# Design review: a nanobody against a Paenibacillus KTSC domain-containing protein

The target is a KTSC domain-containing protein from Paenibacillus.

Target sequence: MLVPVESKQIAFCSYNEDEASLYLYYHTGDVAIFSSIGKTDYQTVIDSPNRYDTLMSLMKKCQSEEQLHSMFPGYEQK

Starting nanobody: QVQLVESGGGLVQAGGSLRLSCAASRRLSDHYAMAWFRQAPGKEREFVAKIIWFDGYATYGDSVKGRFTISRDKGKNTVYLQMDSLKPEDTAVYYCAATNPTFVSSRPETFDYWGQGTQVTVSS

Co-folded model of the target and the binder:
Amino acid sequence: MLVPVESKQIAFCSYNEDEASLYLYYHTGDVAIFSSIGKTDYQTVIDSPNRYDTLMSLMKKCQSEEQLHSMFPGYEQK
Amino acid sequence: QVQLVESGGGLVQAGGSLRLSCAASRRLSDHYAMAWFRQAPGKEREFVAKIIWFDGYATYGDSVKGRFTISRDKGKNTVYLQMDSLKPEDTAVYYCAATNPTFVSSRPETFDYWGQGTQVTVSS
């Protein structure tokens, strides 16, 4: 199921529970796929009042700075 | 290792339709993305459409948006390209491609597996 993220970079996300994989669908049409994402972490993102901020917090916890720069063009640490 | 076989190419008059098929040699996991690219003589390979195996999310190149539809049938390990309102500019060899990556784009170098191609010729 595609869930809106409502951000400049990411249009939708979806989650494959069987694979524990999070799919991010960019407005550019690009797609990033992240493995080892727990269902509870995913649920926290989609239930959040600001899904993009919560998603980025999850990604910062789970991914290295190099991976974040590679997968999120224009990403800057704040 | 995945082998891809395209079919359905041919000669068609402008304004007509064709449906391409691409069969994969084995069952694809949900991580896969499948795509169609095309190449006309003397030109670089152009992105046509891609589809995410997991949920069927599809994207299209600007030149074909609204005229072409990509779809997949997981049970048959097959991706399709329905081509409507064909123009002479659509004449090309159409390639099926597949990849199992952490990042999917419209660039051909992000795809690992390629079919041999099927010719589509649109006459005026």

All structures and binding effects described here come from computation, and none has been measured.

## CDR3 near the target's Asp30

The first mutant takes the binder's Ser105 to Gly (numbering is sequential along each chain). The prediction is that binding stays about flat. Serine only grazes the target's Asp30, as does glycine, so the hydroxyl appears to add little. The binder's His31 also stops resting against target Glu19, at no evident cost. The starting design remains the parent sequence.

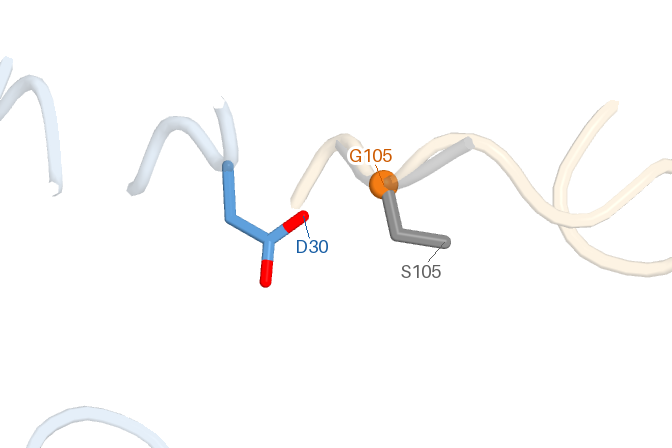
Ser105 to Gly beside target Asp30, with the old side chain in gray, the new in orange and target residues in blue. The close-ups each come from a single predicted structure, whose polar contacts are dashed; a bond that most other predictions lack is treated as absent in the text.

Changing the binder's Phe103 to Ile is a probable wash for predicted binding. The ring lies against target Asp30, Val31 and Ala32, whereas isoleucine meets target Met71. One nonpolar contact may be compensating for another. The swap is not kept.

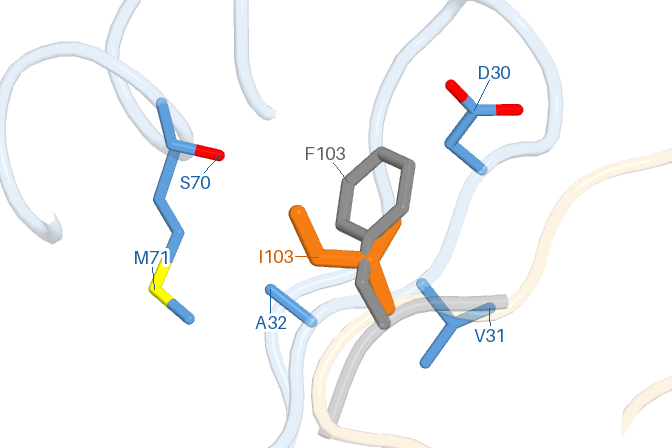
Phe103 to Ile, with target Asp30, Val31, Ala32, Ser70 and Met71.

## CDR2 and the target's tyrosines

Predicted binding after swapping the binder's Ile52 to Arg is far weaker. Isoleucine sits against target Tyr23 and Val31, while the mutant cannot be placed reliably on the target. A long, charged side chain probably fits poorly against these nonpolar surfaces, where it would have to shed water without gaining a charge partner. The parent sequence stands.

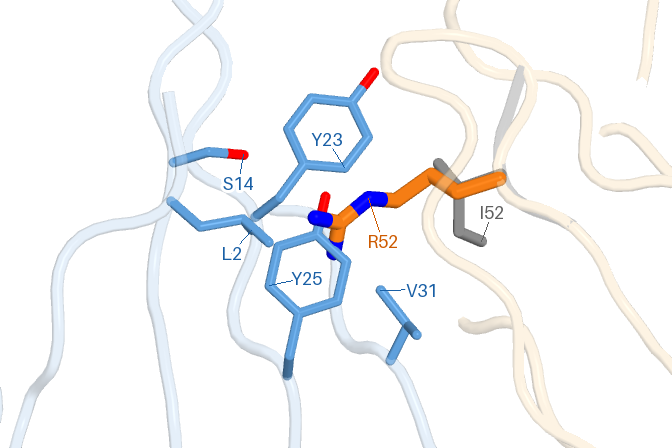
Ile52 to Arg, laid onto the earlier design's pose, with target Tyr23, Tyr25 and Val31.

Modelling the binder's Tyr57 to Leu together with Ser105 to His suggests poorer binding. In the parent sequence, Tyr57 leans on target Leu2 and Tyr25, and Ser105 skims target Asp30. The mutant has no dependable bound structure. Either the loss of the aromatic ring or the extra bulk at 105 could be responsible, and both swaps are dropped.

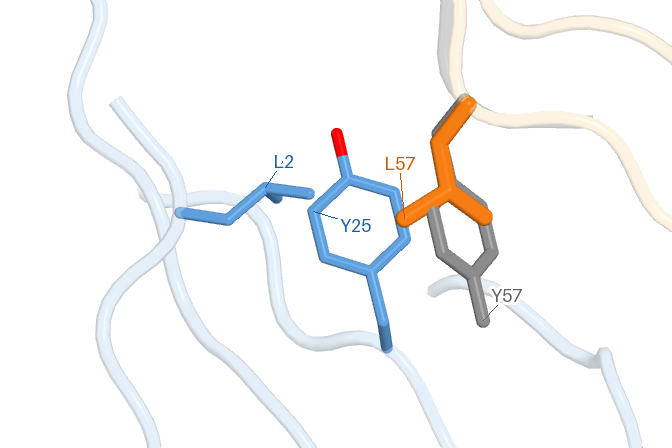
Tyr57 to Leu, with target Leu2 and Tyr25.

Pairing Phe54 to Asn with Ser105 to Gly in the binder seems to hurt predicted binding badly. Phe54 lies against target Tyr15, Asn16 and Tyr23, and the mutant's placement is too uncertain to read new contacts. Since Gly105 alone is about neutral, position 54 is the likely cause: a small polar amide probably cannot replace a broad ring among tyrosines. Neither swap is retained.

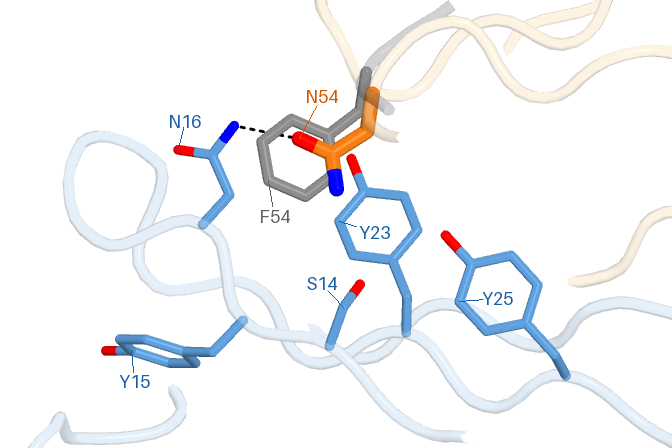
Phe54 to Asn, with target Tyr15, Asn16 and Tyr23.

The binder with Tyr57 to Met and Phe103 to Asn is a predicted regression from the parent sequence. Methionine still reaches target Leu2 and Tyr25, but asparagine only brushes target Asp30, Val31 and Ala32. Packing also disappears between binder His31 and target Glu19, and between binder Thr59 and target Gly29. A looser interface may explain the result, though the swaps cannot be judged separately. Both are set aside.

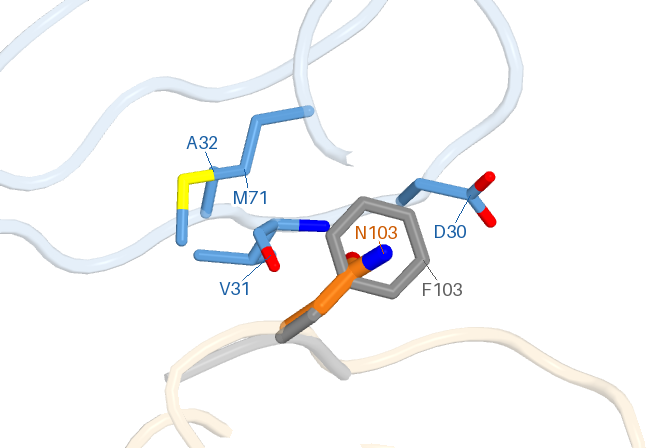
Phe103 to Asn, with target Asp30, Val31, Ala32 and Met71.

For the binder's Lys50 to Ser plus Tyr57 to Phe, the computed call is that binding goes down. Lysine donates a hydrogen bond to the backbone of target Gly29, while the shorter serine makes no consistent contact. Phenylalanine preserves the packing with target Leu2 and Tyr25. The lost bond is a plausible cause, but the missing tyrosine hydroxyl may also matter. The parent sequence is unchanged.

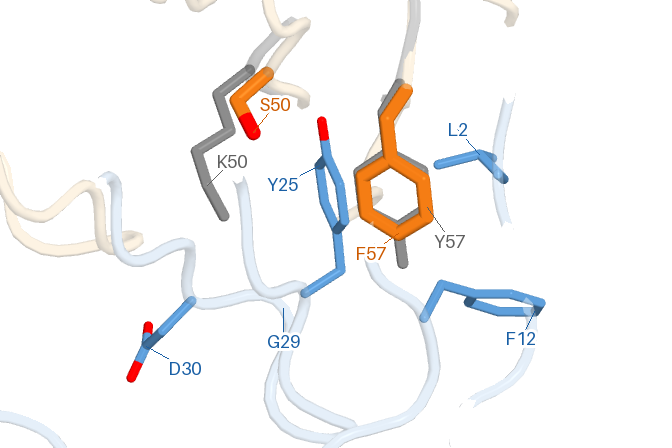
Lys50 to Ser and Tyr57 to Phe, with target Leu2, Tyr25, Gly29 and Asp30.

## CDR3 along the target's strand

Taking the binder's Phe103 to Met probably makes no difference to modelled binding. Methionine keeps the ring's contact with target Ala32 and trades target Asp30 and Val31 for Met71, while binder Val104 settles against target Val31. As with isoleucine, the position seems to accept another hydrophobic shape. The swap is not carried forward.

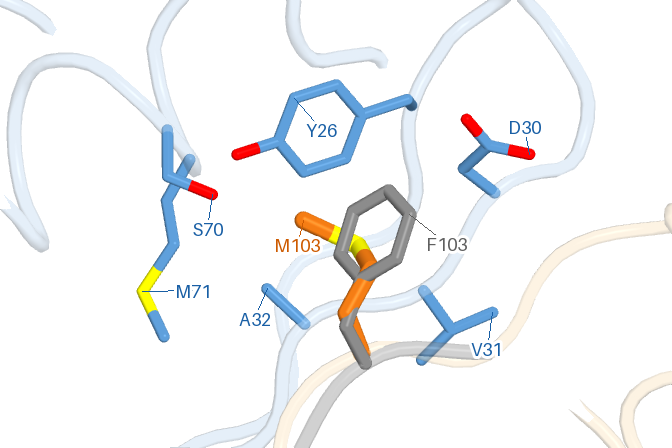
Phe103 to Met, with target Asp30, Val31, Ala32 and Met71.

Binding after changing the binder's Thr102 to Ala is predicted to be about the same. Both residues hydrogen-bond to target Ile33, backbone to backbone. That bond needs no side-chain atoms, which probably explains the tolerance. Thr102 stays.

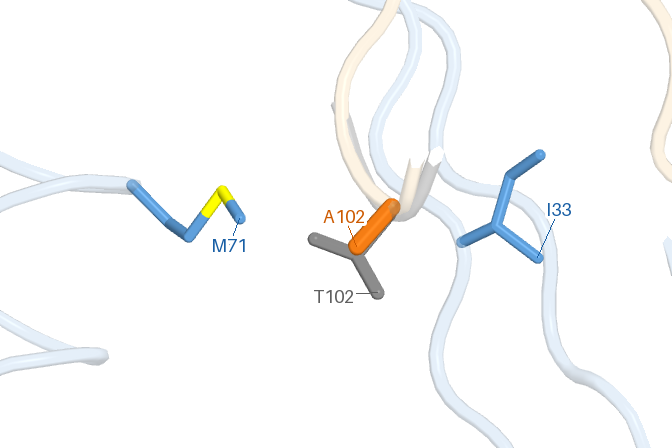
Thr102 to Ala, with target Ile33 and Met71.

## CDR2 over the target's Val31

Evaluating the binder's Ile52 to Leu suggests better binding in the model. Leucine retains the contacts with target Tyr23 and Val31 and adds target Tyr25. Binder Tyr57 and Val104 also close in on target Val31, although binder His31 loses its packing with target Glu19, and binder Asp55 its hydrogen bond to target Ser14.

Leucine matches isoleucine in size and hydrophobicity but branches one carbon farther from the backbone. That shape appears to fit this patch better, without the charge and length that arginine brings. Leu52 joins the parent sequence.

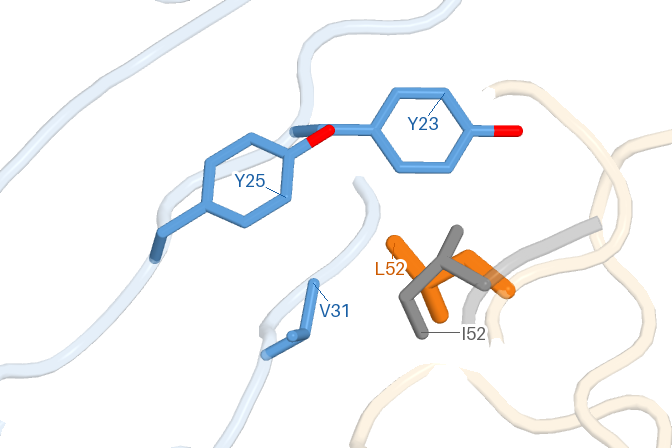
Ile52 to Leu, with target Tyr23, Tyr25 and Val31.

## CDR3 from the target's Asp30 to Ile33

Combining Phe103 to Ile with Ser105 to Thr in the binder seems to help predicted binding. In this parent sequence, the ring lies against target Tyr26, Asp30, Val31 and Ala32, whereas isoleucine only skims target Val31, Ala32 and Ser70. Threonine, with its added methyl group, turns serine's glancing contact with target Asp30 into close packing. Binder Thr59 loses its packing with target Gly29.

The new contact at 105 could explain the gain. However, Ile103 was tried alone only before Leu52 arrived, so the credit belongs to the pair. Both swaps are carried forward.

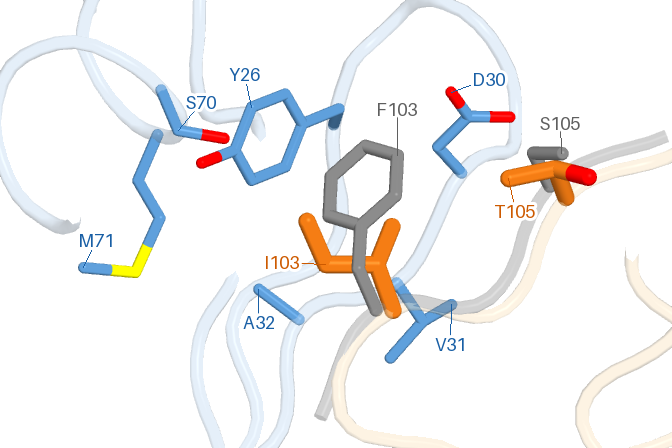
Phe103 to Ile and Ser105 to Thr, with target Tyr26, Asp30, Val31, Ala32 and Ser70.

The mutant taking the binder's Val104 to Gly is predicted to fall far below the parent sequence. Valine both pairs its backbone with target Val31 and rests its side chain there. With glycine, no trustworthy complex emerges. Glycine could in principle form the same hydrogen bond, so the loss probably reflects missing packing and a floppier backbone, as beta-branched valine favors an extended conformation. Val104 stays.

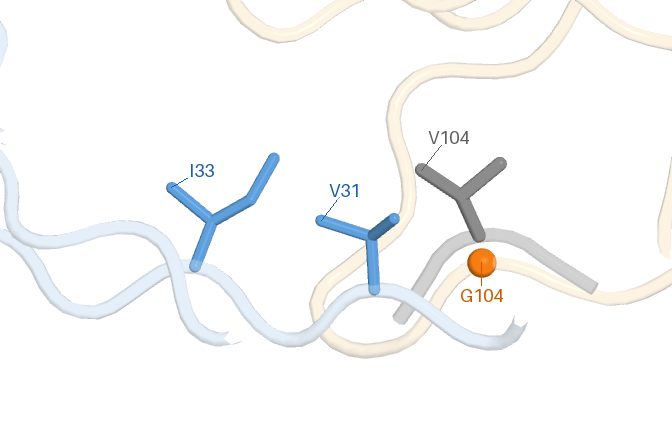
Val104 to Gly, with target Val31 and Ile33.

The call for the binder's Thr105 to Asn is that predicted binding drops. Threonine sits snugly against target Asp30, while asparagine hardly meets it, much like serine and glycine earlier. This suggests that threonine's compact, branched shape matters more than polarity alone. The parent sequence keeps Thr105.

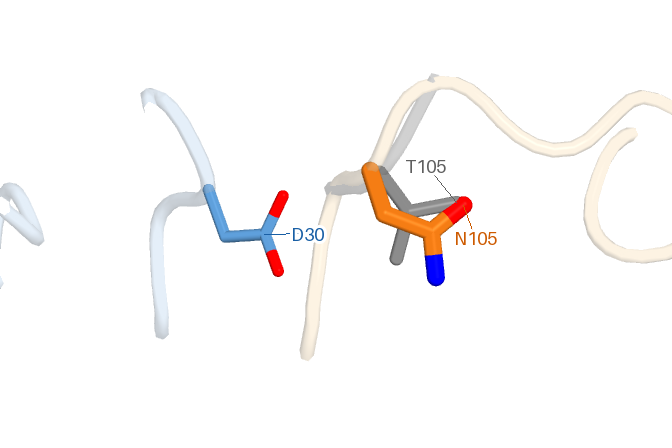
Thr105 to Asn, with target Asp30.

Swapping the binder's Pro101 to Arg is a probable improvement in computed binding. Each residue makes only marginal contact with target Ile33, though binder Thr59 regains its packing with target Gly29. The local contacts do not explain the gain, and no salt bridge appears. Removing proline's backbone constraint may let the loop settle differently. Arg101 enters the parent sequence.

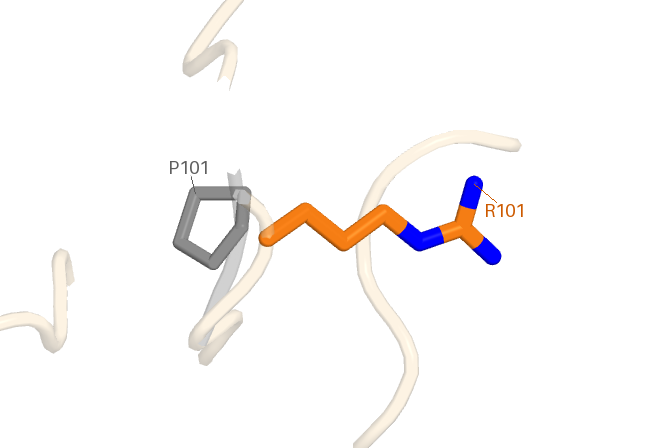
Pro101 to Arg, with no target residue close enough to be drawn.

Expected binding after changing the binder's Thr102 to Lys is essentially unchanged. The main-chain hydrogen bond with target Ile33 persists, as it does with alanine, again suggesting that this position works through its backbone. Binder Thr59 loses its packing with target Gly29 without apparent penalty. The swap is not adopted.

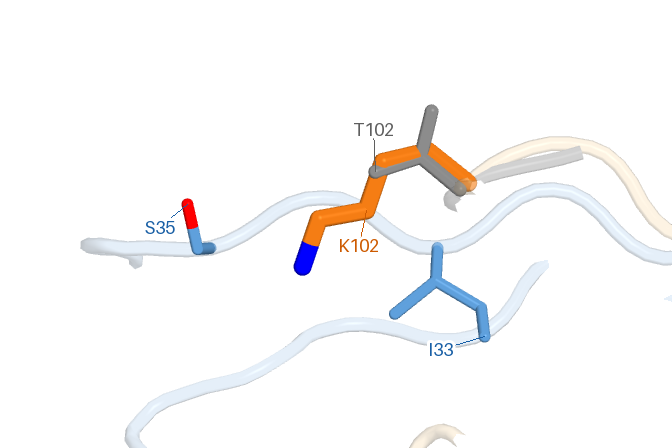
Thr102 to Lys, with target Ile33 and Ser35.

## Polar contacts in CDR1 and CDR2

Assessing the binder's Asp30 to Val alongside Lys50 to Tyr points to poorer predicted binding. The binder's Asp30 hydrogen-bonds to target Asn16 and makes backbone hydrogen bonds with target Glu19 and Tyr23. Valine removes the like-charge pairing with Glu19 but holds no stable contact. Tyrosine keeps lysine's bond to the backbone of target Gly29 and adds packing with target Val31. Elsewhere, binder Tyr32 meets target Ile33, and binder Thr59 comes away from target Gly29.

The lost hydrogen bonds may outweigh the added packing, but neither swap is tested alone. Both are discarded.

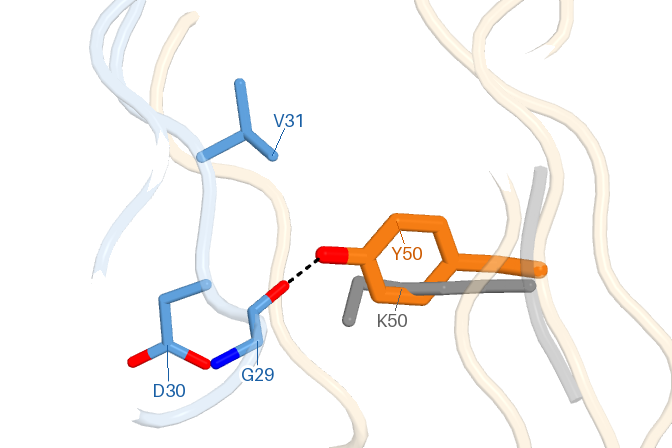
Lys50 to Tyr, with target Gly29, Asp30 and Val31.

## The whole interface

The best design carries Ile52 to Leu, Pro101 to Arg, Phe103 to Ile and Ser105 to Thr. It is predicted to bind far better than the starting nanobody, and its interface is modelled with confidence.

Final sequence: QVQLVESGGGLVQAGGSLRLSCAASRRLSDHYAMAWFRQAPGKEREFVAKILWFDGYATYGDSVKGRFTISRDKGKNTVYLQMDSLKPEDTAVYYCAATNRTIVTSRPETFDYWGQGTQVTVSS

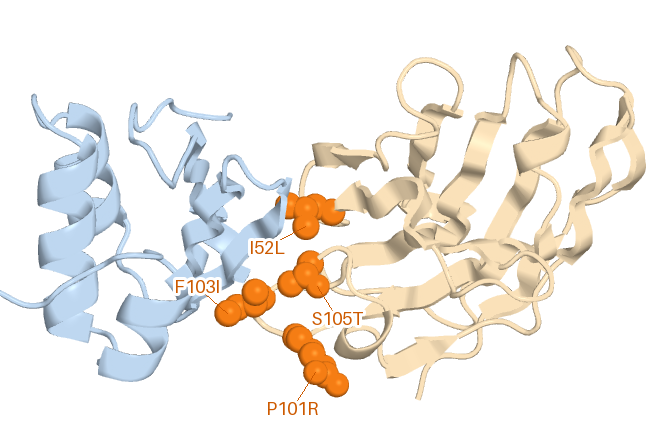
The whole final complex, with the target in pale blue, the binder in pale orange and side chains that differ from the start as orange spheres.

The predictions favor a hydrophobic CDR2 laid over the target's Tyr23, Tyr25 and Val31. On the binder, that means leucine at 52 and an aromatic ring at 54, with tyrosine the safest choice at 57. Around them, binder Asp30, Lys50 and Asp55 supply hydrogen bonds to target Asn16, Gly29 and Tyr25, respectively. The evidence for positions 30, 50 and 57 comes only from paired swaps, and 55 is never varied.

In CDR3, the predictions favor backbone pairing of binder residues 102 and 104 with target Ile33 and Val31, supported by branched side chains: valine at 104 and threonine at 105. Arginine is preferred to proline at 101, for uncertain reasons. Position 102 tolerates alanine or lysine, and 103 accepts phenylalanine, isoleucine or methionine.

The changes to avoid in the binder, judging by the largest predicted losses, are a long charged residue at 52, glycine at 104 and, most likely, a small polar residue at 54. Asparagine at 105 carries a smaller but clear predicted cost.